User: How can a small binder grip a site that mixes exposed hydrophobic side chains and bare glycine backbone with lysines and aspartates? The target is a bacterial HMA domain-containing protein, and the minibinder has 63 residues.

Target: MQPISKYIIFFMMFSGLAFGQSVNINGQKVDVGQEDLVFQVKGLVCSFCAHGLQKGLSKLKFVDKKKYTKGIHTDINHQYVVVGLKKGEEINVDDAIDVITDAGYEVSKFYTNPSGSELKVTERKKDAK

Starting binder: GPFPPPSAKNAIAYAYRIARELFIRGDEEKFKRVMDVLKEYEDDDDDEVDYIVLRKVLRIVNQ

The predicted pose of the binder on its target:
């Protein structure tokens, strides 16, 4: 009872090392849903720092605070952040990036899945001076 | 010198950044004092509280 998983697995061998609409971030399979915004955040390695990032990101108007922890999931072992999005609301990615950089981190990549079936990857320049 | 003030909307992220920088530098005494402030307000999401927190944190750093 898993015909969809065969196609997802085969398709993802061309798009990454994951199932469904997922990416590998530092060895972790990270699912990217239609209402997820995922940042790869270089330097996110301590739990109190991740908590501060969560508090800042949770204030953004497009964040659905009912998802994850007040809208935000952080992983300090694999250095990424998931932002849970409100359905149907405009997303301001630059505002989220500003919170991350004000917290002292660099955004190397971020991922979205606006169609629900097509992962989008945006790479940032290494220029967070 | 003191850290530059952040934009108004990101004060809490900056306050936690200060704690991180104290931790990395090994200033254990100031780090513990800053963490006490952060913990006191950790459940408060009010933007005005964020400015109060940052002000308290900066006062510790500048001692």

Expert: It has to cover the nonpolar surface while leaving polar groups with partners or water. The starting binder lays helix 1 across target F48, C49, G52 and A103, and sets acidic residues against target K55, K59 and K70. All structures and outcomes here are computed, so they are plausible estimates rather than measurements. Each design is compared with its parent, the best design so far.

User: What is the expected affinity change for A to K at position 19 with R to G at position 20?

Expert: A large predicted decrease. In the parent, both helix 1 residues touch target F48, and R20 also reaches target C49, Y105 and the G104 backbone. The variant cannot be placed reliably. Putting charge beside an aromatic ring and loosening the helix with glycine may both contribute.

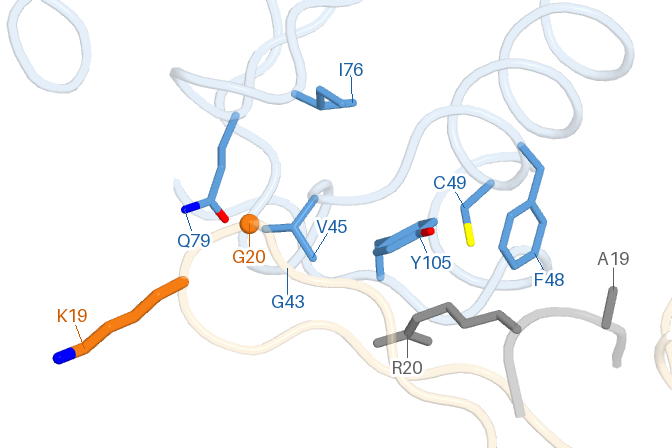
A to K at 19 and R to G at 20, overlaid on the parent's pose near target F48, C49 and Y105, with old side chains gray, new ones orange and target residues blue. In every panel, a dashed line is a polar contact in that particular model; the text counts only contacts that most of the models share.

User: Would N to M at position 10 with Y to F at position 16 be worth keeping?

Expert: No, predicted binding declines. Binder loop residue 10 loses its hydrogen bond to target D102 and shifts from target V99 to D98. Binder F16 keeps the tyrosine's contacts with target H51, G52 and K55 and adds F48 and C49, but binder A19, R20 and F31 leave F48. Either substitution could be responsible.

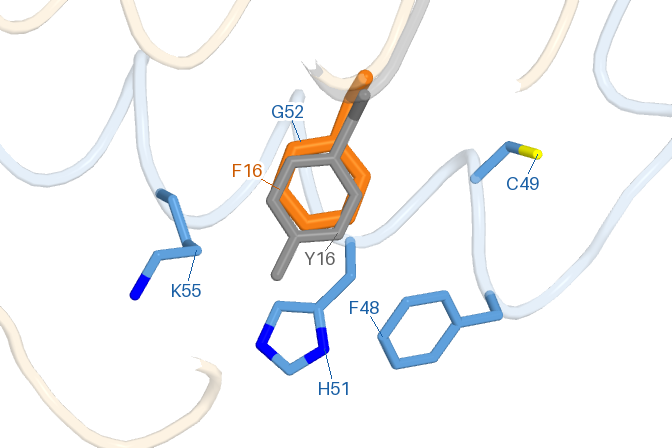
Y to F at 16, beside target F48, C49, H51, G52 and K55.

User: Is Y to H at position 14 with F to V at position 23 a help, a hindrance or neither?

Expert: Neither, really, as modelled. Binder H14 rests against target D102 and binder V23 against target F48, which the old rings only graze. The closer contacts bring no evident benefit, and the parent stays.

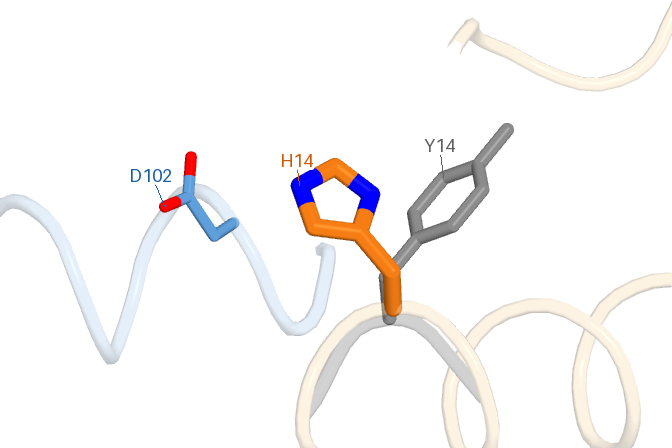
Y to H at 14, beside target D102.

User: How should affinity change with R to W at position 17 and R to A at position 20?

Expert: It is predicted to fall sharply, with no dependable pose. The parent's arginines cover target A103, G104 and Y105. A bulky indole may fit poorly there, and alanine probably leaves surface uncovered.

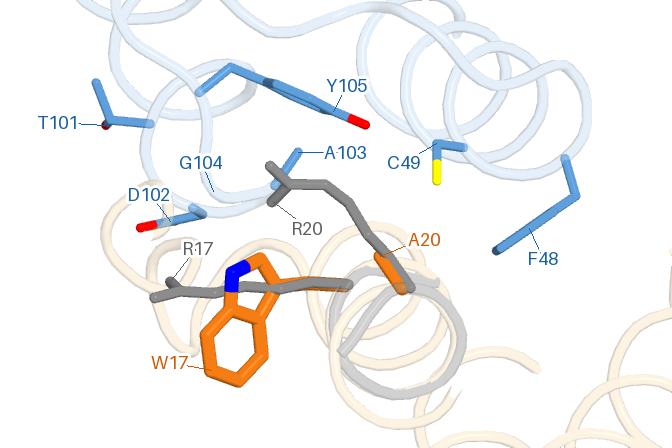
R to W at 17 and R to A at 20, overlaid on the parent's pose near target A103, G104 and Y105.

User: Are A to L at position 19 and D to E at position 44 worth adopting?

Expert: Yes, predicted binding improves, and this design becomes the parent. Binder L19 extends the alanine's contact with target F48 to C49, while loop residue E44 keeps the backbone hydrogen bond to target K55. Binder Y16 also gains target C49, and binder R20 bonds to the target G43 backbone, though it and binder F31 leave F48. Fuller hydrophobic packing is a plausible cause, but leucine's share is not isolated.

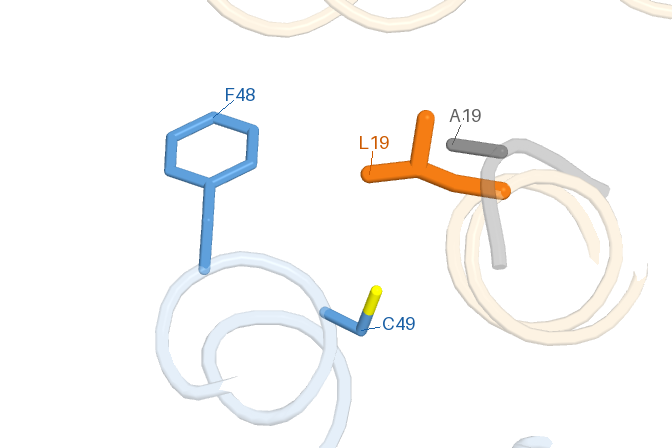
A to L at 19, beside target F48 and C49.

User: What is your verdict on Y to I at position 16 with R to M at position 17?

Expert: A major predicted hindrance, leaving no credible bound arrangement. The parent's Y16 spans target F48, C49, H51, G52 and K55, and its R17 lies over target A103 and G104. Branched isoleucine probably cannot imitate a flat ring, and methionine gives up arginine's polar tip.

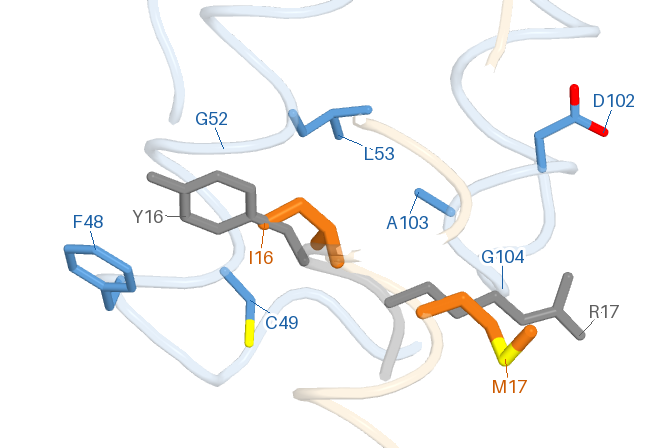
Y to I at 16 and R to M at 17, near target F48, G52, A103 and G104.

User: What happens to affinity with Y to H at position 16 and F to W at position 23?

Expert: A large decrease is expected. Binder H16 retains only target C49 and G52. Binder F23 touches target V45 and C46 in this parent, whereas W23 keeps only V45. The reduced coverage seems to outweigh new polar contacts with target K55 and K65.

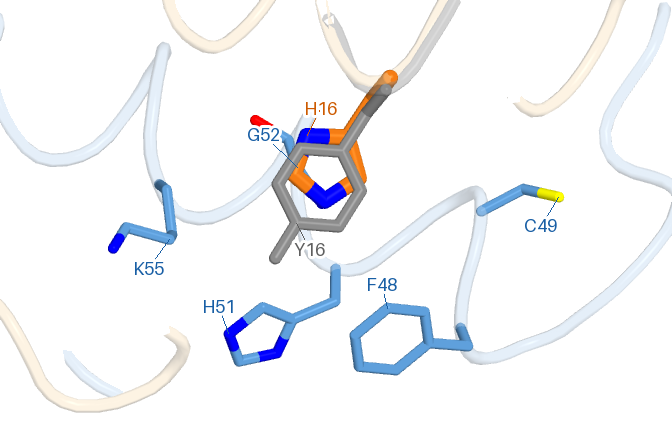
Y to H at 16, beside target F48, C49, H51, G52 and K55.

User: Would you keep Y to F at position 41 with E to R at position 44?

Expert: Not especially; computed binding barely changes, so the parent stays. Either ring at binder position 41, in helix 2, only brushes target K55. Binder residue 44 keeps its backbone hydrogen bond to that lysine, which may explain why reversing its charge is tolerated.

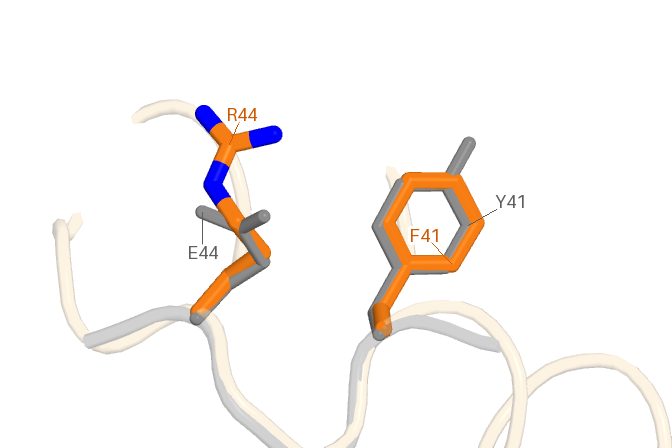
Y to F at 41 and E to R at 44, with no target residue near enough to draw.

User: Does F to S at position 23 help or hinder?

Expert: It hinders predicted binding. Serine makes no lasting contact where phenylalanine covers target V45 and C46, and binder N10 loses target V99. A small polar side chain apparently leaves this nonpolar patch exposed.

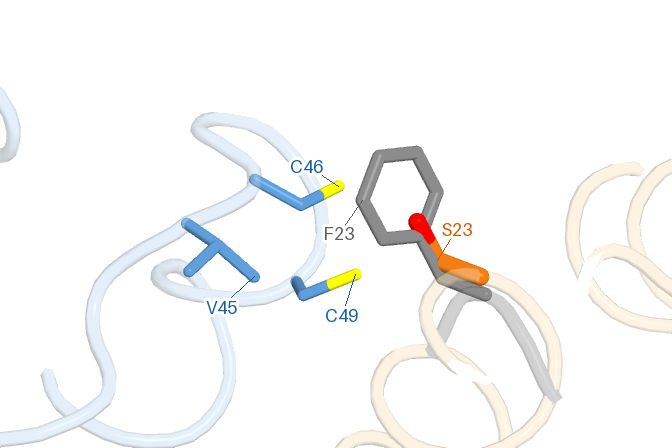
F to S at 23, near target V45, C46 and C49.

User: What affinity change is expected from I to F at position 24 with L to P at position 38?

Expert: A steep predicted drop, with no trustworthy pose. The parent's I24 only skims target V45, while its L38 sits against target F48. Proline lacks a backbone amide hydrogen and could disrupt helix 2, though the larger residue 24 may also matter.

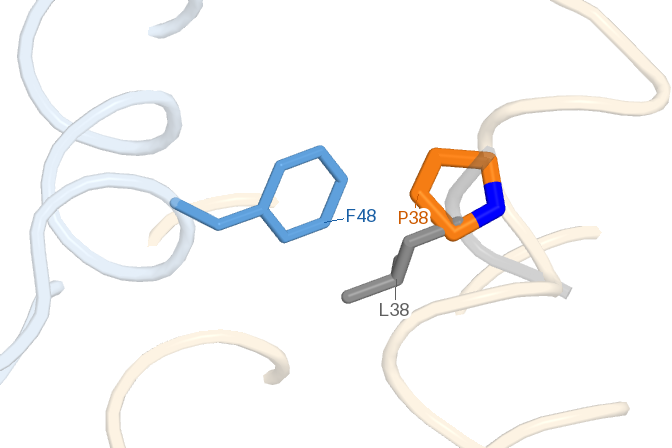
L to P at 38, overlaid on the parent's pose beside target F48.

User: Is N to M at position 10 with L to A at position 19 worth keeping?

Expert: No, modelled binding declines greatly. Binder M10 again gives up target V99 and the hydrogen bond to D102. Binder A19 hardly reaches target C49 and loses the leucine's hold on F48. New contacts from binder K9 to target G56, K59 and L60 apparently fail to compensate.

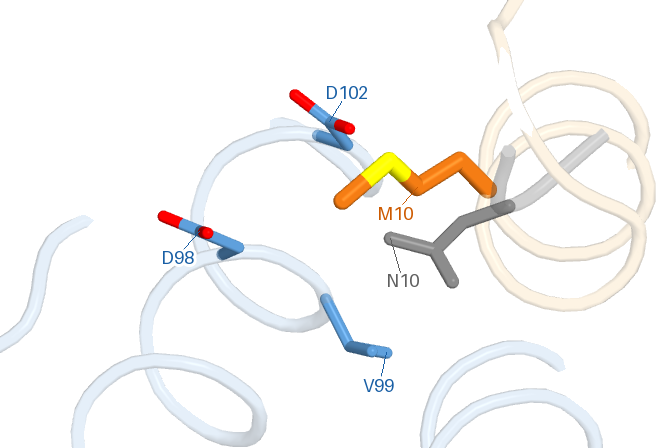
N to M at 10, near target D98, V99 and D102.

User: How do you judge A to V at position 13?

Expert: A predicted help, and it is carried into the new parent. This helix 1 residue still touches target D102 and A103, and the extra methyl groups probably fill the space more snugly. Binder R17 gains a hydrogen bond to the target D102 backbone, and binder E42 one to target H51, although binder N10 stops packing against target V99 and D102.

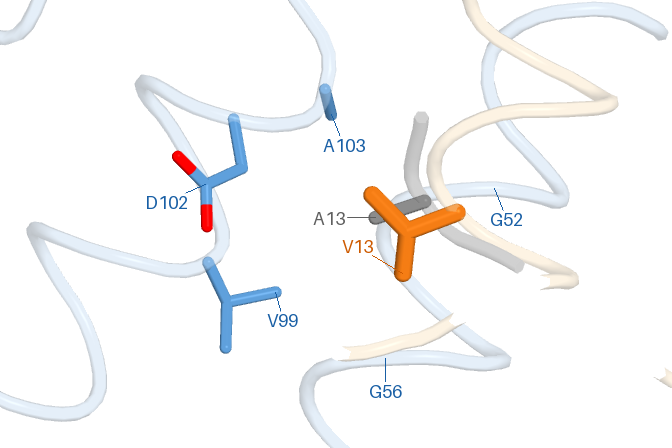
A to V at 13, among target G52, G56, V99, D102 and A103.

User: How does affinity respond to I to L at position 12 with Y to H at position 16?

Expert: With a large predicted decrease. Binder L12, in helix 1, preserves the contact with target K55, but binder H16 holds only target H51 and G52. Hydrogen bonds from binder E42 to target H51 and binder E44 to target K55 also disappear. Histidine again looks too small or polar, though it is never tested alone.

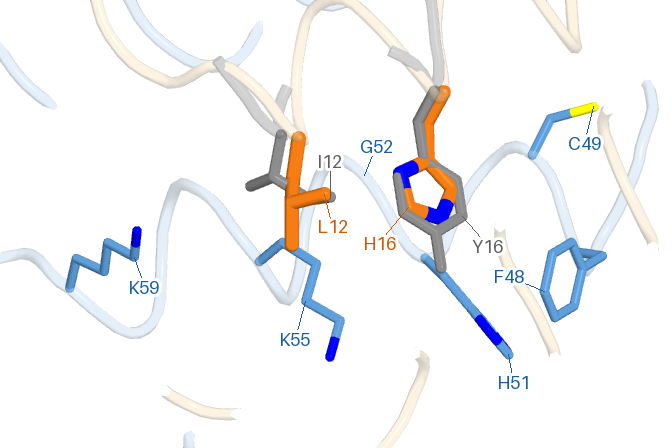
I to L at 12 and Y to H at 16, near target F48, H51, G52 and K55.

User: Would L to A at position 19 with F to R at position 23 be worth adopting?

Expert: Not especially; predicted binding is about level, and the parent stays. Binder A19 loses target C49, and binder residue 23 moves from target V45 and C46 to F48, joined by binder R20 and F31. This regrouping around the target's ring may offset the missing leucine.

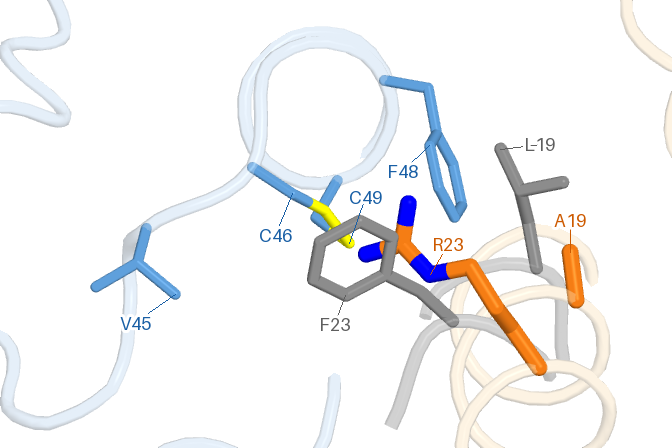
L to A at 19 and F to R at 23, near target V45, C46, F48 and C49.

User: Is I to E at position 12 with R to F at position 20 a help or a hindrance?

Expert: A hindrance, by prediction. Binder E12 adds a salt bridge to target K55, while binder E44 loses its bond there. Binder F20 still covers target C49 and Y105 but cannot make arginine's hydrogen bonds to the target G43 and G104 backbone. A nonpolar ring may suit that polar edge poorly, but E12 could share the blame.

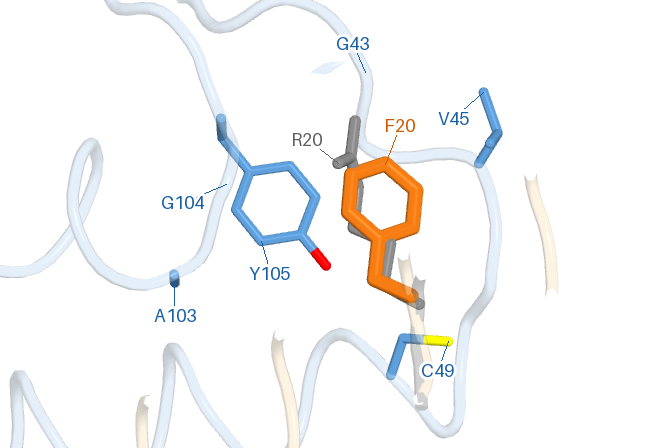
R to F at 20, near target G43, C49, G104 and Y105.

User: What is the expected affinity change for R to D at position 20 with D to F at position 50?

Expert: A large predicted decrease, and no convincing complex. Aspartate may be repelled by the target backbone carbonyls that arginine can bond to. Phenylalanine also removes the charge that pairs binder D50, in helix 3, with target K59.

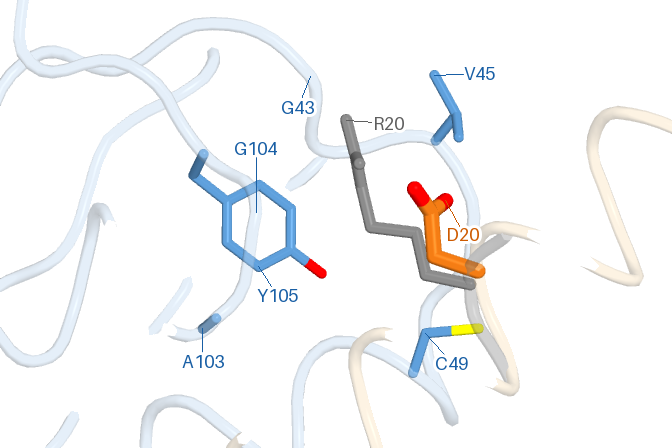
R to D at 20, overlaid on the parent's pose near target G43, G104 and Y105.

User: Is R to N at position 20 worth keeping by itself?

Expert: Not especially; modelled binding hardly moves, so R20 stays. Binder N20 keeps target C49 but loses Y105 and the bonds to G43 and G104, while binder R17 gains a bond to the target T101 backbone. The hydrogen bonds of R20 therefore seem dispensable, and their loss alone is unlikely to explain the earlier declines.

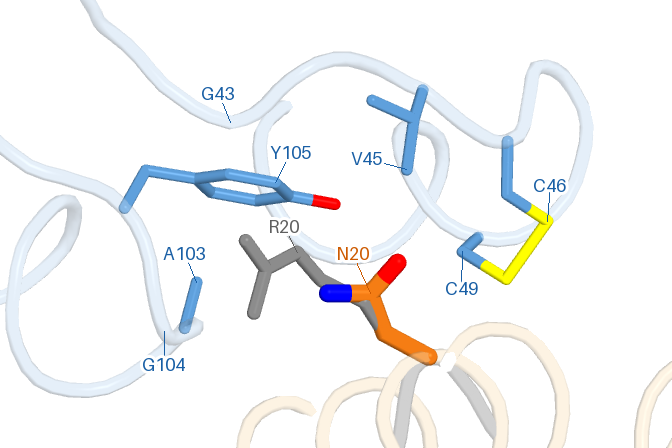
R to N at 20, near target G43, C49, G104 and Y105.

User: What is your verdict on S to P at position 7 with N to Y at position 10?

Expert: A help to predicted binding, and both are kept. Binder Y10 trades the asparagine's hydrogen bond to target K59 for packing against K59 and V99, and binder K9 gains a backbone hydrogen bond to target D102. Neither residue at binder position 7 makes a persistent contact. The ring may add useful coverage and proline may stiffen the loop, but their effects cannot be separated.

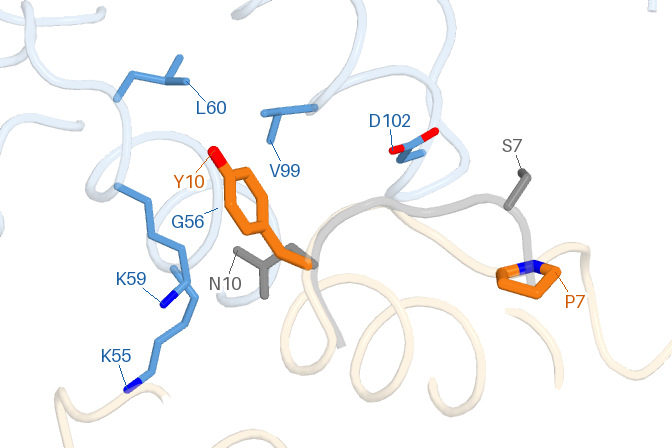
S to P at 7 and N to Y at 10, with target K59, V99 and D102.

User: Which design is best overall, and what does this target want?

Expert: That last design, which is predicted to bind far better than the start, with a confidently modelled interface. It carries P7, Y10, V13, L19 and E44.

Final binder: GPFPPPPAKYAIVYAYRILRELFIRGDEEKFKRVMDVLKEYEDEDDDEVDYIVLRKVLRIVNQ

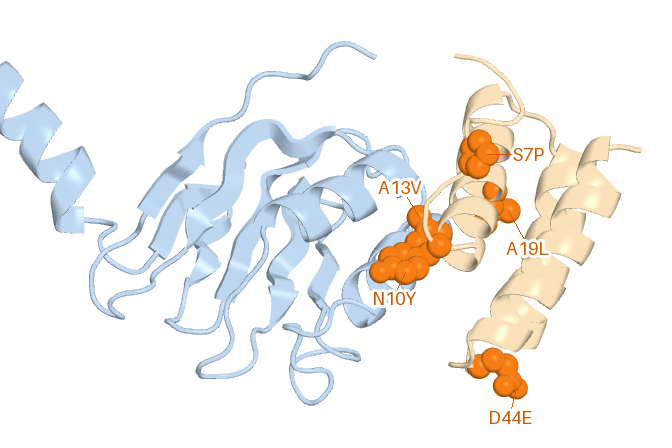
The whole final complex, with the target pale blue, the binder pale orange and side chains that differ from the start as orange spheres.

The predictions favor a broad, mostly nonpolar face on binder helix 1: valine at 13 against target D102 and A103, tyrosine at 16 across target F48 to G52, and phenylalanine at 23 over target V45 and C46. Leucine at 19 suits target F48 and C49, although alanine serves about as well when paired with arginine at 23. The evidence is most direct for valine over alanine at 13 and phenylalanine over serine at 23.

Around that face, they favor binder R17 and either arginine or asparagine at 20 near the target's exposed backbone, and binder Y10, together with P7, by target K59 and V99. Binder M35, L38 and K39 enclose target F48, while binder D45 pairs with target K65, and binder D47 and D50 with target K59.

They argue against serine at binder position 23. With less certainty, because these substitutions come in pairs, they also disfavor methionine at 10, histidine or isoleucine at 16, hydrophobic replacements at 17, lysine at 19, proline within helix 2, and glycine, alanine, aspartate or phenylalanine at 20.